User: How can a binder grip a site that combines a strand's polar backbone with greasy helical patches bordered by charges? The target is the protein-export protein SecB from Parvularculaceae.

Target: MSETTPNEGGNNQGASNGGANNPQAGGLPSLAVLAQYLKDLSFENPRAPASFADSGAAPKMEVDVNVNGRGLAQDRYEVELSVSARARRDDEVMFVVEATYAGAFEIKNVPADQMELVMLVECPRLLFPFVRQIIADATRNGNFPPLMLEPIDFFSVYQQNRARQAQNAGAQPAAHA

Starting minibinder: GPEPEIIVEVWFEDGEYKARVRIGDLTLNFNLFGLEFESEEEAEEYFRNLFYRVLELLFGEIDRSDVEFRFYN

A model of the two together, with the target as the first chain:
């Protein structure tokens, strides 16, 4: 854990090697998951069982992702990843599922201007697979095909959306925003 | 002009900044803690810089002309 040398304080006060006395502890950024936990899960299936007699047209999905970060202690943060998915068919809500999954993280030696990126992007990326499984299980238990949120390939989402808009001179796919 | 492909909204609510990114049917929401600015202009510059970096990390290379920022109270 700690690297201790008895002579770090006295004769090195010229600061020539103060920042280099423990490069792993003093200079290298690190990210560790201390704990992961489900904080909240809800599933609503308000039209069951009557909805199971419907024509079977695929519902439209809306997915909202929420990221919340907070400090816990020195070098320790909680990041919550909340995912809400709503399935609608002909403007009727078929189901709503929401999960809030969190991690306690130890984040050391990250420059202040990069801390937000770690908490808003990297930490949620680590938590996402677990939320995906929780949501899939909940929707399956609601007698729906399991909602398998793909690991978000954000690059593909942007490029596909851009390609669709570039072809708006003719008939467009229905994924128009 | 044409509709933006990515919308980034930023506002202050209940003592903290919040942001939302919308692209197609995807919505990402962020609660940002511990941020204080001396002026509205400083805050807007910070969030533009932050979210361009967030978008590039999430979406890869983007054309910044595809992005519209909206700042609210």
């Amino acid at each position: 854990m700690s690297e201790t040398t008895p002579n770090e304080g006295g004769n090195n006060q010229g600061a020539s090697n103060g920042g280099a006395n423990n490069p792993q502890a003093g200079g290298l950024p690190s990210l560790a998951v201390l704990a992961q936990y489900l904080k909240d899960l809800s599933f609503e299936n308000p039209r069951a069982p009557a909805s199971f007699a419907d024509s079977g047209a695929a519902p439209k999905m809306e997915v909202d992702v929420n990221v919340n970060g907070r400090g816990l202690a020195q070098d320790r943060y909680e990041v919550e990843l909340s995912v809400s998915a709503r399935a609608r068919r002909d403007d009727e809500v078929m189901f709503v599922v929401e999960a809030t999954y969190a991690g306690a993280f130890e984040i050391k030696n990250v420059p202040a201007d990069q801390m937000e990126l770690v908490m808003l992007v990297e930490c949620p990326r680590l938590l996402f697979p677990f939320v995906r499984q929780i949501i899939a299980d909940a929707t399956r238990n609601g007698n729906f095909p399991p909602l398998m949120l793909e690991p978000i390939d954000f690059f593909s989402v942007y490029q596909q959306n851009r390609a669709r808009q570039a072809q708006n001179a003719g008939a467009q796919p229905a994924a128009h925003a | 002009g044409p509709e933006p492909e990515i919308i980034v909204e930023v506002w202050f609510e209940d003592g903290e900044y919040k942001a939302r990114v919308r692209i197609g049917d995807l919505t990402l929401n962020f609660n940002l803690f511990g941020l204080e600015f001396e002026s509205e202009e400083e805050a807007e510059e910070y969030f533009r810089n932050l979210f361009y970096r967030v978008l590039e990390l999430l979406f890869g290379e983007i054309d910044r002309s595809d992005v519209e920022f909206r700042f609210y109270n």

Expert: It has to satisfy hydrogen bonds while burying nonpolar surface. All structures and binding changes here are computed, with none measured experimentally. Swapped residues are always the binder's, and the partners they touch are the target's.

User: Binder Asp66 packs against and hydrogen-bonds to target Tyr158, and forms a salt bridge with Arg162. What does aspartate 66 to phenylalanine do?

Expert: Predicted binding is about the same. Phe66 only grazes Arg162, so those polar contacts seem dispensable in this design. The start remains the baseline, which changes only when a variant ranks higher.

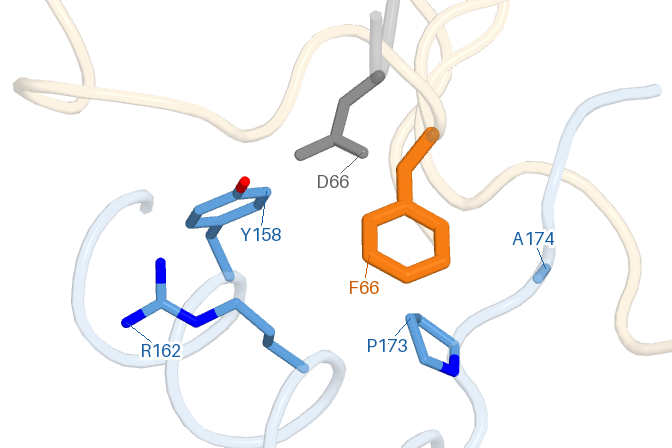
Aspartate 66 to phenylalanine near Tyr158 and Arg162, with the old side chain gray, the new orange and target residues blue. Each close-up shows one of several predicted models, with close polar atoms joined by dashes; a bond that most other predictions lack is treated as absent in the text.

User: What about glutamate 5 to proline with valine 54 to alanine? Loop residue Glu5 touches Arg162 and Gln165; helical Val54 touches Val121.

Expert: The variant ranks about level. Pro5 keeps Arg162 and makes a backbone hydrogen bond to Asn161, while Ala54 scarcely reaches Leu117 and Val121. Gains and losses may cancel.

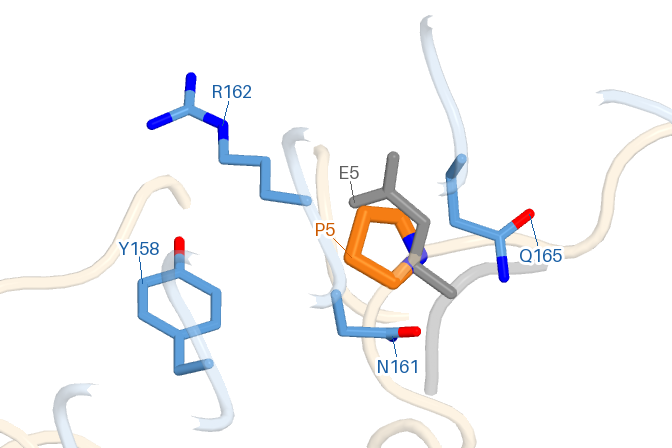
Glutamate 5 to proline, near target Asn161, Arg162 and Gln165.

User: And aspartate 66 to threonine, in the loop contacting Tyr158 and Arg162?

Expert: The modelled interaction hardly changes. Thr66 has no lasting partner, again suggesting that this baseline can spare the aspartate.

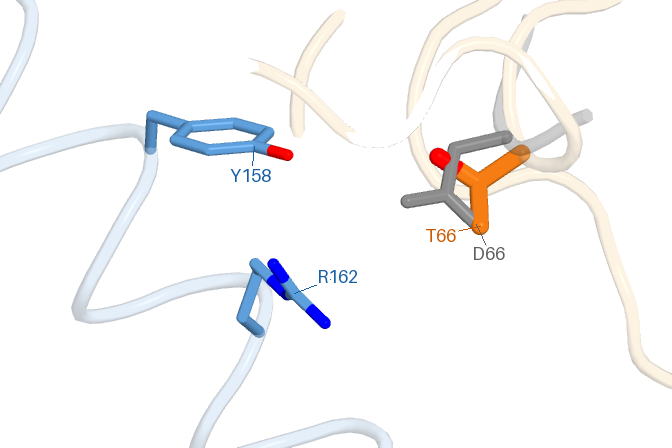
Aspartate 66 to threonine, with target Tyr158 and Arg162.

User: Binder Asp25, in a loop, just brushes Val63. How does aspartate 25 to asparagine fare?

Expert: It is expected to help, and joins the baseline. Asn25 hydrogen-bonds to the backbone of Met61 and pairs backbone to backbone with Val63. Unlike a carboxylate, its amide can donate a hydrogen bond, which probably helps extend the strand pairing.

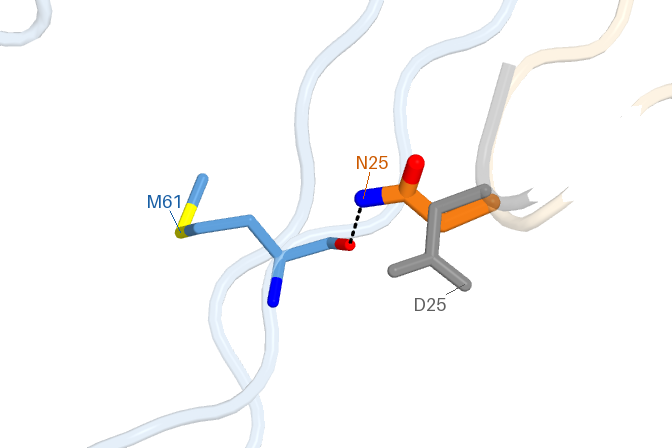
Aspartate 25 to asparagine, beside target Met61.

User: Consider phenylalanine 12 to isoleucine, leucine 57 to tyrosine and leucine 58 to tryptophan. Strand residue Phe12 has no stable partner. Both helical leucines touch Val121; Leu57 also meets Leu117 and bonds through its backbone to Arg125.

Expert: The ranking stays much the same. Ile12 remains unengaged, Tyr57 rests against Val121 and Arg125 without the hydrogen bond, and Trp58 reaches Phe128 and Phe154. Opposing effects could be hidden here.

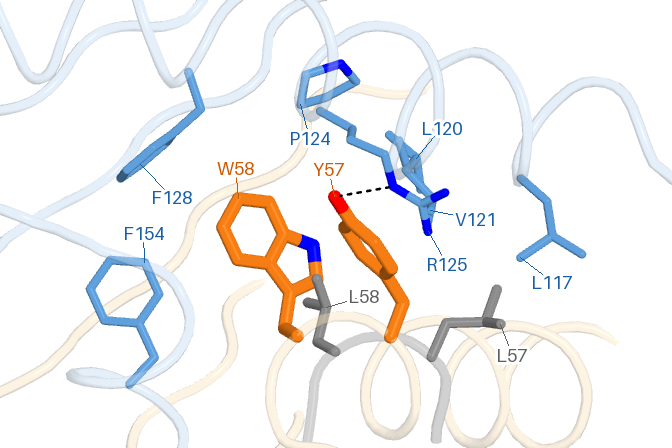
Leucine 57 to tyrosine and leucine 58 to tryptophan, near target Val121, Arg125, Phe128 and Phe154.

User: Suppose leucine 57 to tyrosine accompanies aspartate 66 to phenylalanine? Leu57 contacts Leu117, Val121 and Arg125; Asp66 contacts Tyr158.

Expert: Predicted binding is weaker. The binder cannot be placed reliably, so no contacts explain why.

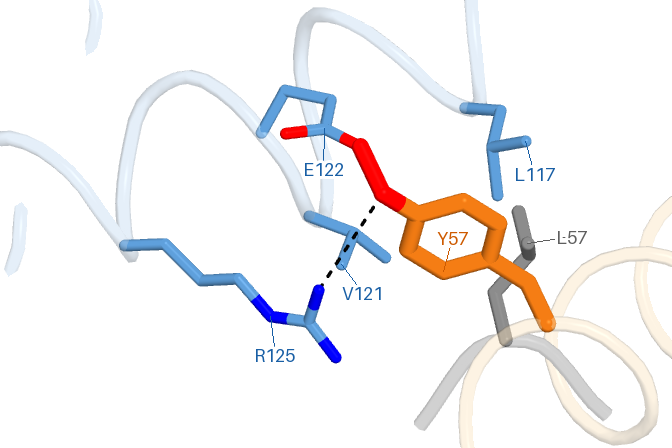
Leucine 57 to tyrosine, with target Leu117, Val121 and Arg125.

User: In the binder's helix, Leu50 lies against Glu116 and Leu117. What about leucine 50 to phenylalanine?

Expert: That swap is expected to hurt. The ring may be too bulky, but the complex's geometry is too uncertain to tell.

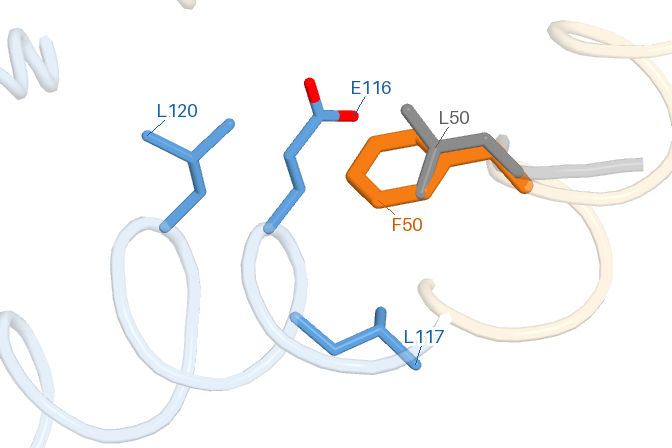
Leucine 50 to phenylalanine, with target Glu116, Leu117 and Leu120.

User: How about leucine 26 to isoleucine with leucine 58 to tryptophan? Strand residue Leu26 touches Val63 and Phe154, and Leu58 touches Val121.

Expert: This variant ranks higher, and both swaps carry forward. Ile26 meets Phe154 and Val157. Trp58 nestles against Val121, Pro124 and Phe154 and hydrogen-bonds to the backbone of Leu120. An indole plausibly suits a greasy hollow with an available carbonyl, though neither swap is tested alone.

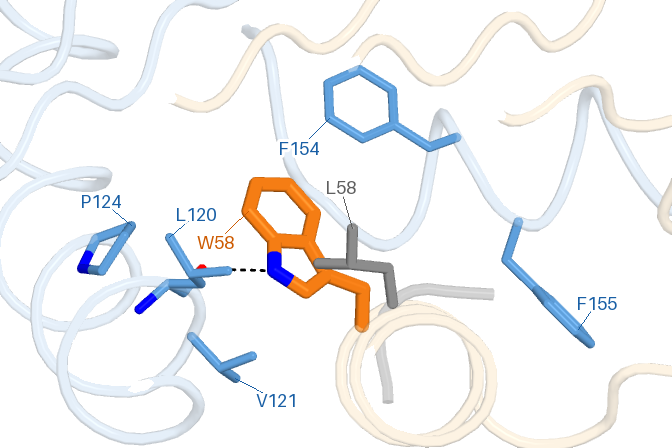
Leucine 58 to tryptophan, near target Leu120, Val121, Pro124 and Phe154.

User: Take glutamate 5 to proline, leucine 28 to phenylalanine and leucine 50 to phenylalanine. Glu5 touches Asn161, Arg162 and Gln165; strand residue Leu28, Val65; and Leu50, Glu116 and Leu117.

Expert: The modelled interaction gets weaker. Pro5 touches Tyr158 and Gln165, Phe28 adds Phe154, and Phe50 keeps the same partners. Binder Leu57 and Trp58 lose their hydrogen bonds to the target, perhaps because the helix shifts.

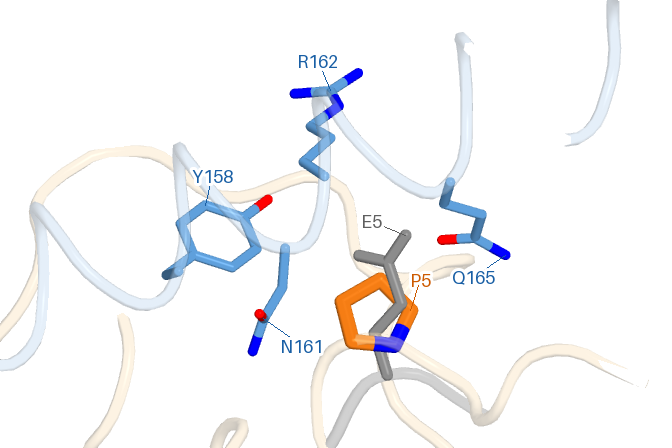
Glutamate 5 to proline, near target Tyr158, Asn161 and Gln165.

User: On this baseline, Asp66 bonds to Tyr158 and Arg162. What does aspartate 66 to phenylalanine do here?

Expert: It ranks lower. Phe66 merely skims Arg162, while binder Glu3 loses Gln165 and Glu5 loses Asn161. The swap was neutral earlier, so its cost apparently depends on the surrounding interface.

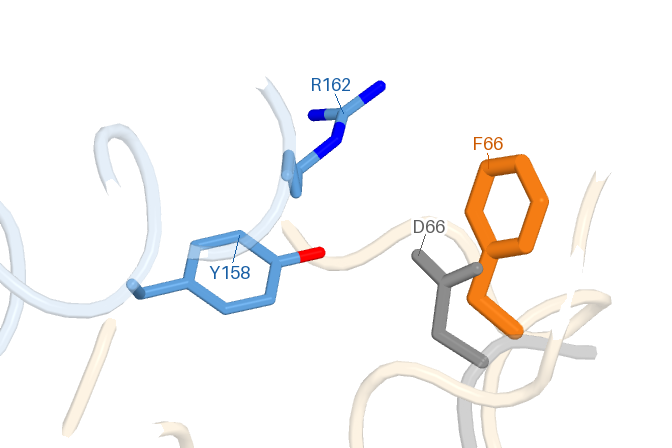
Aspartate 66 to phenylalanine, with target Tyr158 and Arg162.

User: Binder Ile62, in a loop, leans on Tyr158. And isoleucine 62 to phenylalanine?

Expert: This is expected to be a weaker binder. Phe62 still touches only Tyr158; binder Glu3 loses its bond to Gln165, and Thr27 gains Asp64. These contacts offer no clear explanation.

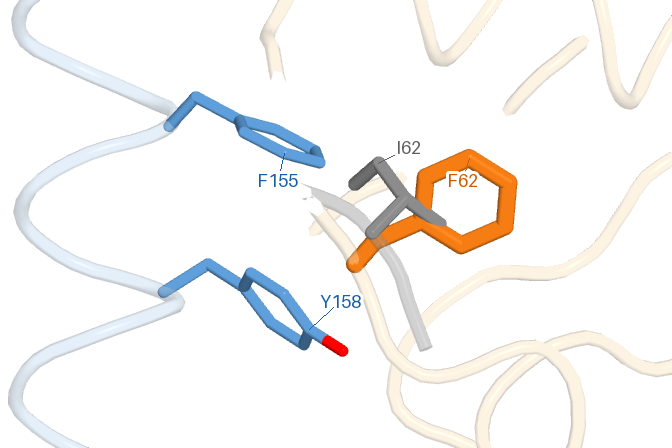
Isoleucine 62 to phenylalanine, near target Phe155 and Tyr158.

User: What if isoleucine 62 to phenylalanine, at Tyr158, comes with leucine 57 to tyrosine, at Leu117, Val121 and Arg125?

Expert: The pair is expected to hurt. Phe62 keeps Tyr158, but Tyr57 gives up Leu117 and the hydrogen bond to Arg125. Binder Trp58 also loses its bond to Leu120, suggesting a less well seated helix.

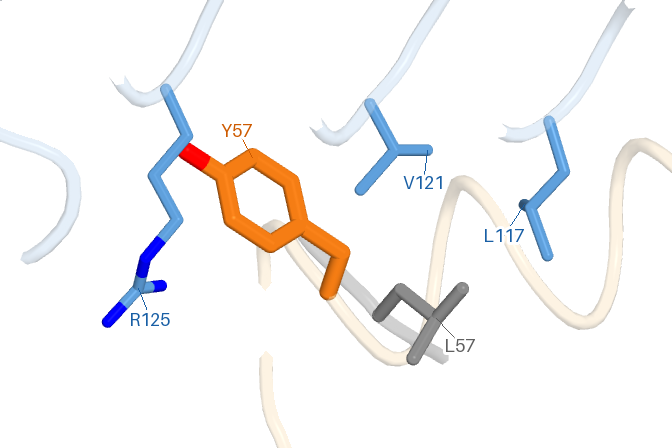
Leucine 57 to tyrosine, near target Leu117, Val121 and Arg125.

User: And glutamate 5 to proline alone, where Glu5 meets Asn161, Arg162 and Gln165?

Expert: Predicted binding is essentially unchanged. Pro5 touches Tyr158 and Gln165, with a backbone hydrogen bond to Asn161, so the negative charge seems unnecessary.

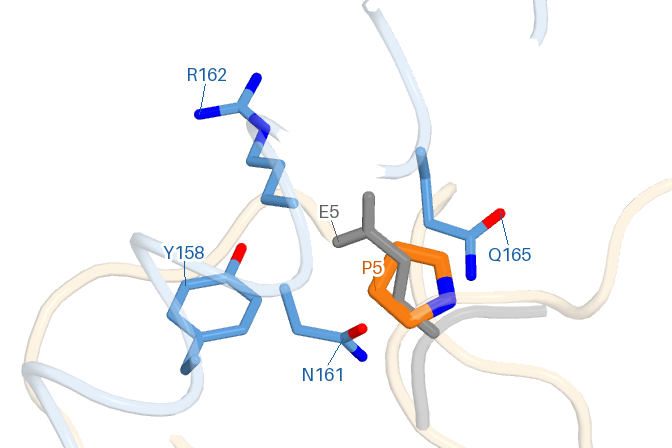
Glutamate 5 to proline, with target Tyr158, Asn161, Arg162 and Gln165.

User: How about isoleucine 26 to phenylalanine, phenylalanine 33 to glutamine and arginine 53 to tryptophan? Ile26 touches Phe154 and Val157; loop residue Phe33, Gly69, Tyr77 and Met119; and helical Arg53, Leu117.

Expert: The variant ranks lower. Phe26 spans Val63, Val65, Pro151 and Phe154, and Trp53 keeps Leu117, but Gln33 only brushes Gly69 and Glu116. Lost aromatic packing at position 33 is one possible cause.

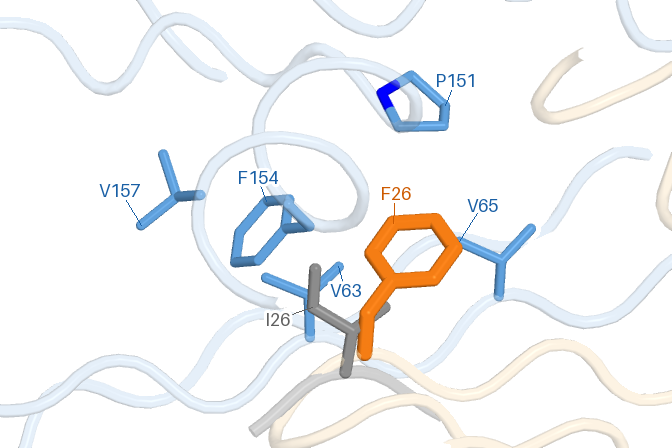
Isoleucine 26 to phenylalanine, near target Val63, Val65, Pro151 and Phe154.

User: What of leucine 28 to phenylalanine, valine 54 to phenylalanine and isoleucine 62 to phenylalanine? The old residues touch Val65, Val121 and Tyr158, respectively.

Expert: Predicted binding is stronger, and all three enter the baseline. Each ring keeps that partner, and target Phe155 now meets binder Phe62, Ile6 and Ile23. Since Phe62 alone ranks lower, the gain may come from the other swaps or from joint repacking.

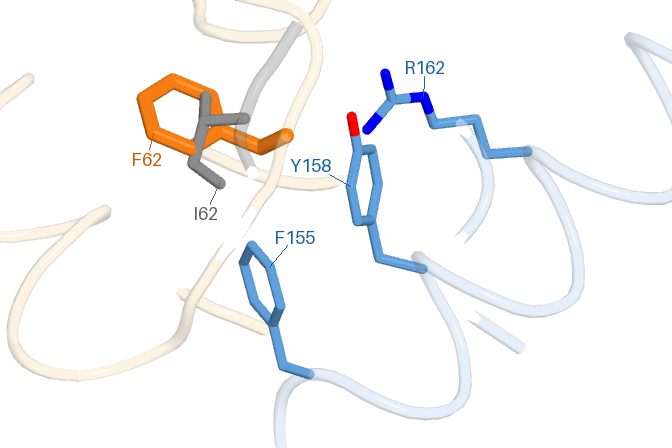
Isoleucine 62 to phenylalanine, with target Phe155, Tyr158 and Arg162.

User: Helical Phe59 touches Pro151 and Phe155, and Asp66 bonds to Tyr158. What follows from phenylalanine 59 to tryptophan with aspartate 66 to alanine?

Expert: The modelled interaction gets far weaker. Trp59 contacts Phe154 and Phe155, Ala66 hardly reaches Tyr158, and binder Ile6 and Ile23 lose Phe155. The larger ring may disrupt that cluster, and the missing hydrogen bond could contribute.

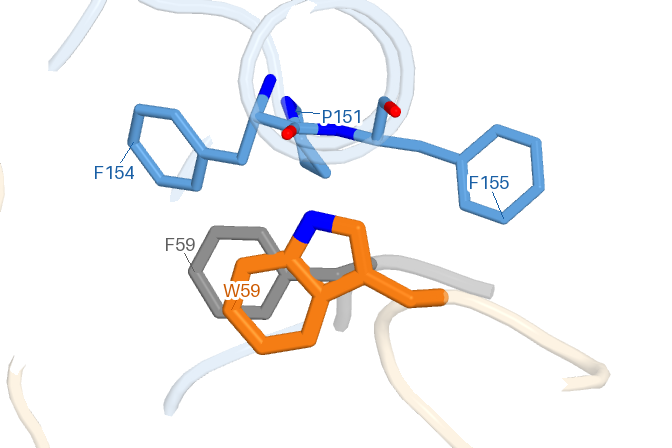
Phenylalanine 59 to tryptophan, near target Pro151, Phe154 and Phe155.

User: And isoleucine 23 to phenylalanine with aspartate 63 to tryptophan? Strand residue Ile23 touches Phe155; loop residue Asp63 bonds through its backbone to Tyr158.

Expert: They are expected to make little difference. Phe23 adds Phe154, while Trp63 keeps the backbone bond and adds Arg162. Extra contact need not mean stronger predicted binding.

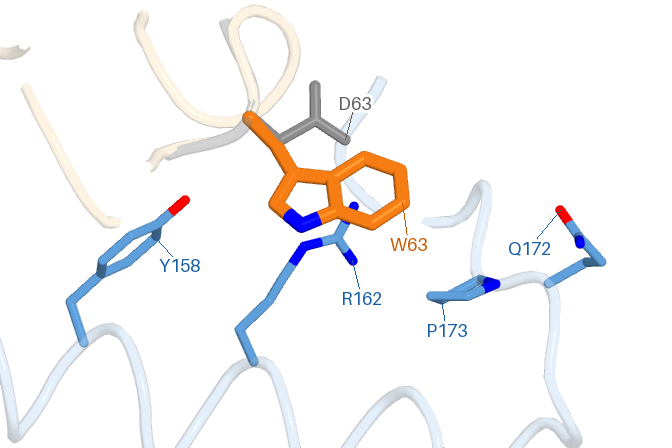
Aspartate 63 to tryptophan, near target Tyr158 and Arg162.

User: What about leucine 57 to tyrosine with glutamate 61 to aspartate? Leu57 touches Val121 and its backbone bonds to Arg125; the loop backbone at Glu61 bonds to Gln159.

Expert: This is expected to be a weaker binder. Tyr57 lies against Val121 and Glu122, and Asp61 only grazes Phe155 and Gln159. Losing both backbone bonds may account for it.

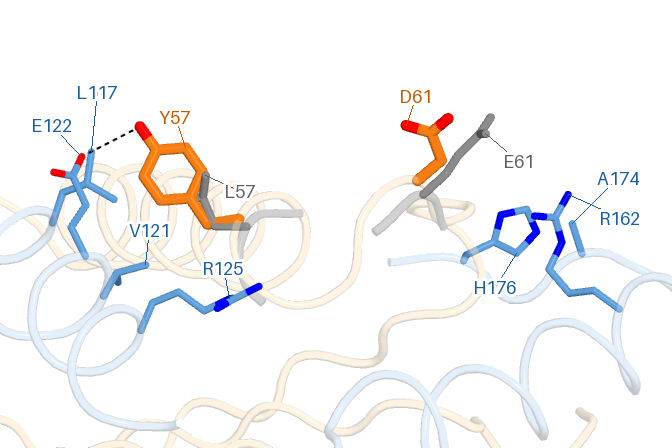
Leucine 57 to tyrosine and glutamate 61 to aspartate, with target Val121, Glu122 and Arg125.

User: Which design ranks highest overall?

Expert: The one carrying Asn25, Ile26, Phe28, Phe54, Trp58 and Phe62. It ranks far higher than the start, with a confidently predicted interface.

Its sequence: GPEPEIIVEVWFEDGEYKARVRIGNITFNFNLFGLEFESEEEAEEYFRNLFYRFLELWFGEFDRSDVEFRFYN

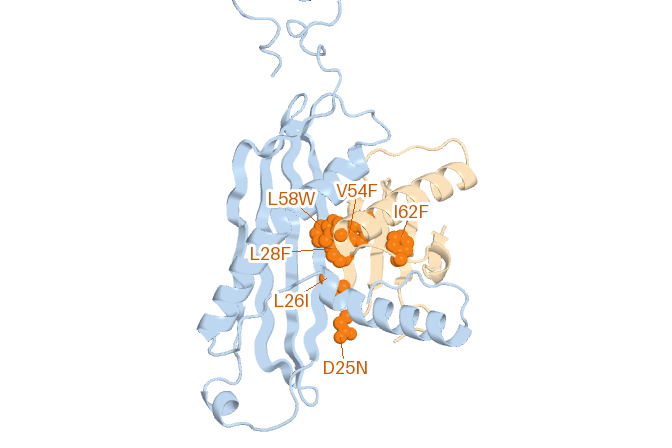
The final complex, with the target pale blue, the binder pale orange and changed side chains as orange spheres.

User: So what does this target want from a binder?

Expert: The predictions favor a strand paired with target Val63, Val65 and Val67, extended by an amide at binder position 25 and lined with hydrophobic side chains at 26, 28 and 30. They favor binder Leu50, Phe54, Leu57 and Trp58 covering the target's helical patch from Leu117 to Phe128, with the indole bonding to backbone. Around target Phe155 and Tyr158, they favor binder Phe59 and Phe62, with Asp66 accepting a hydrogen bond from the tyrosine.

They disfavor phenylalanine at binder position 50 and, once the interface is remodelled, at 66. Tyr57, Gln33 and especially Trp59 with Ala66 warrant caution, though that evidence comes from combined swaps. Aromatic bulk appears to pay only where neighboring side chains fit around it.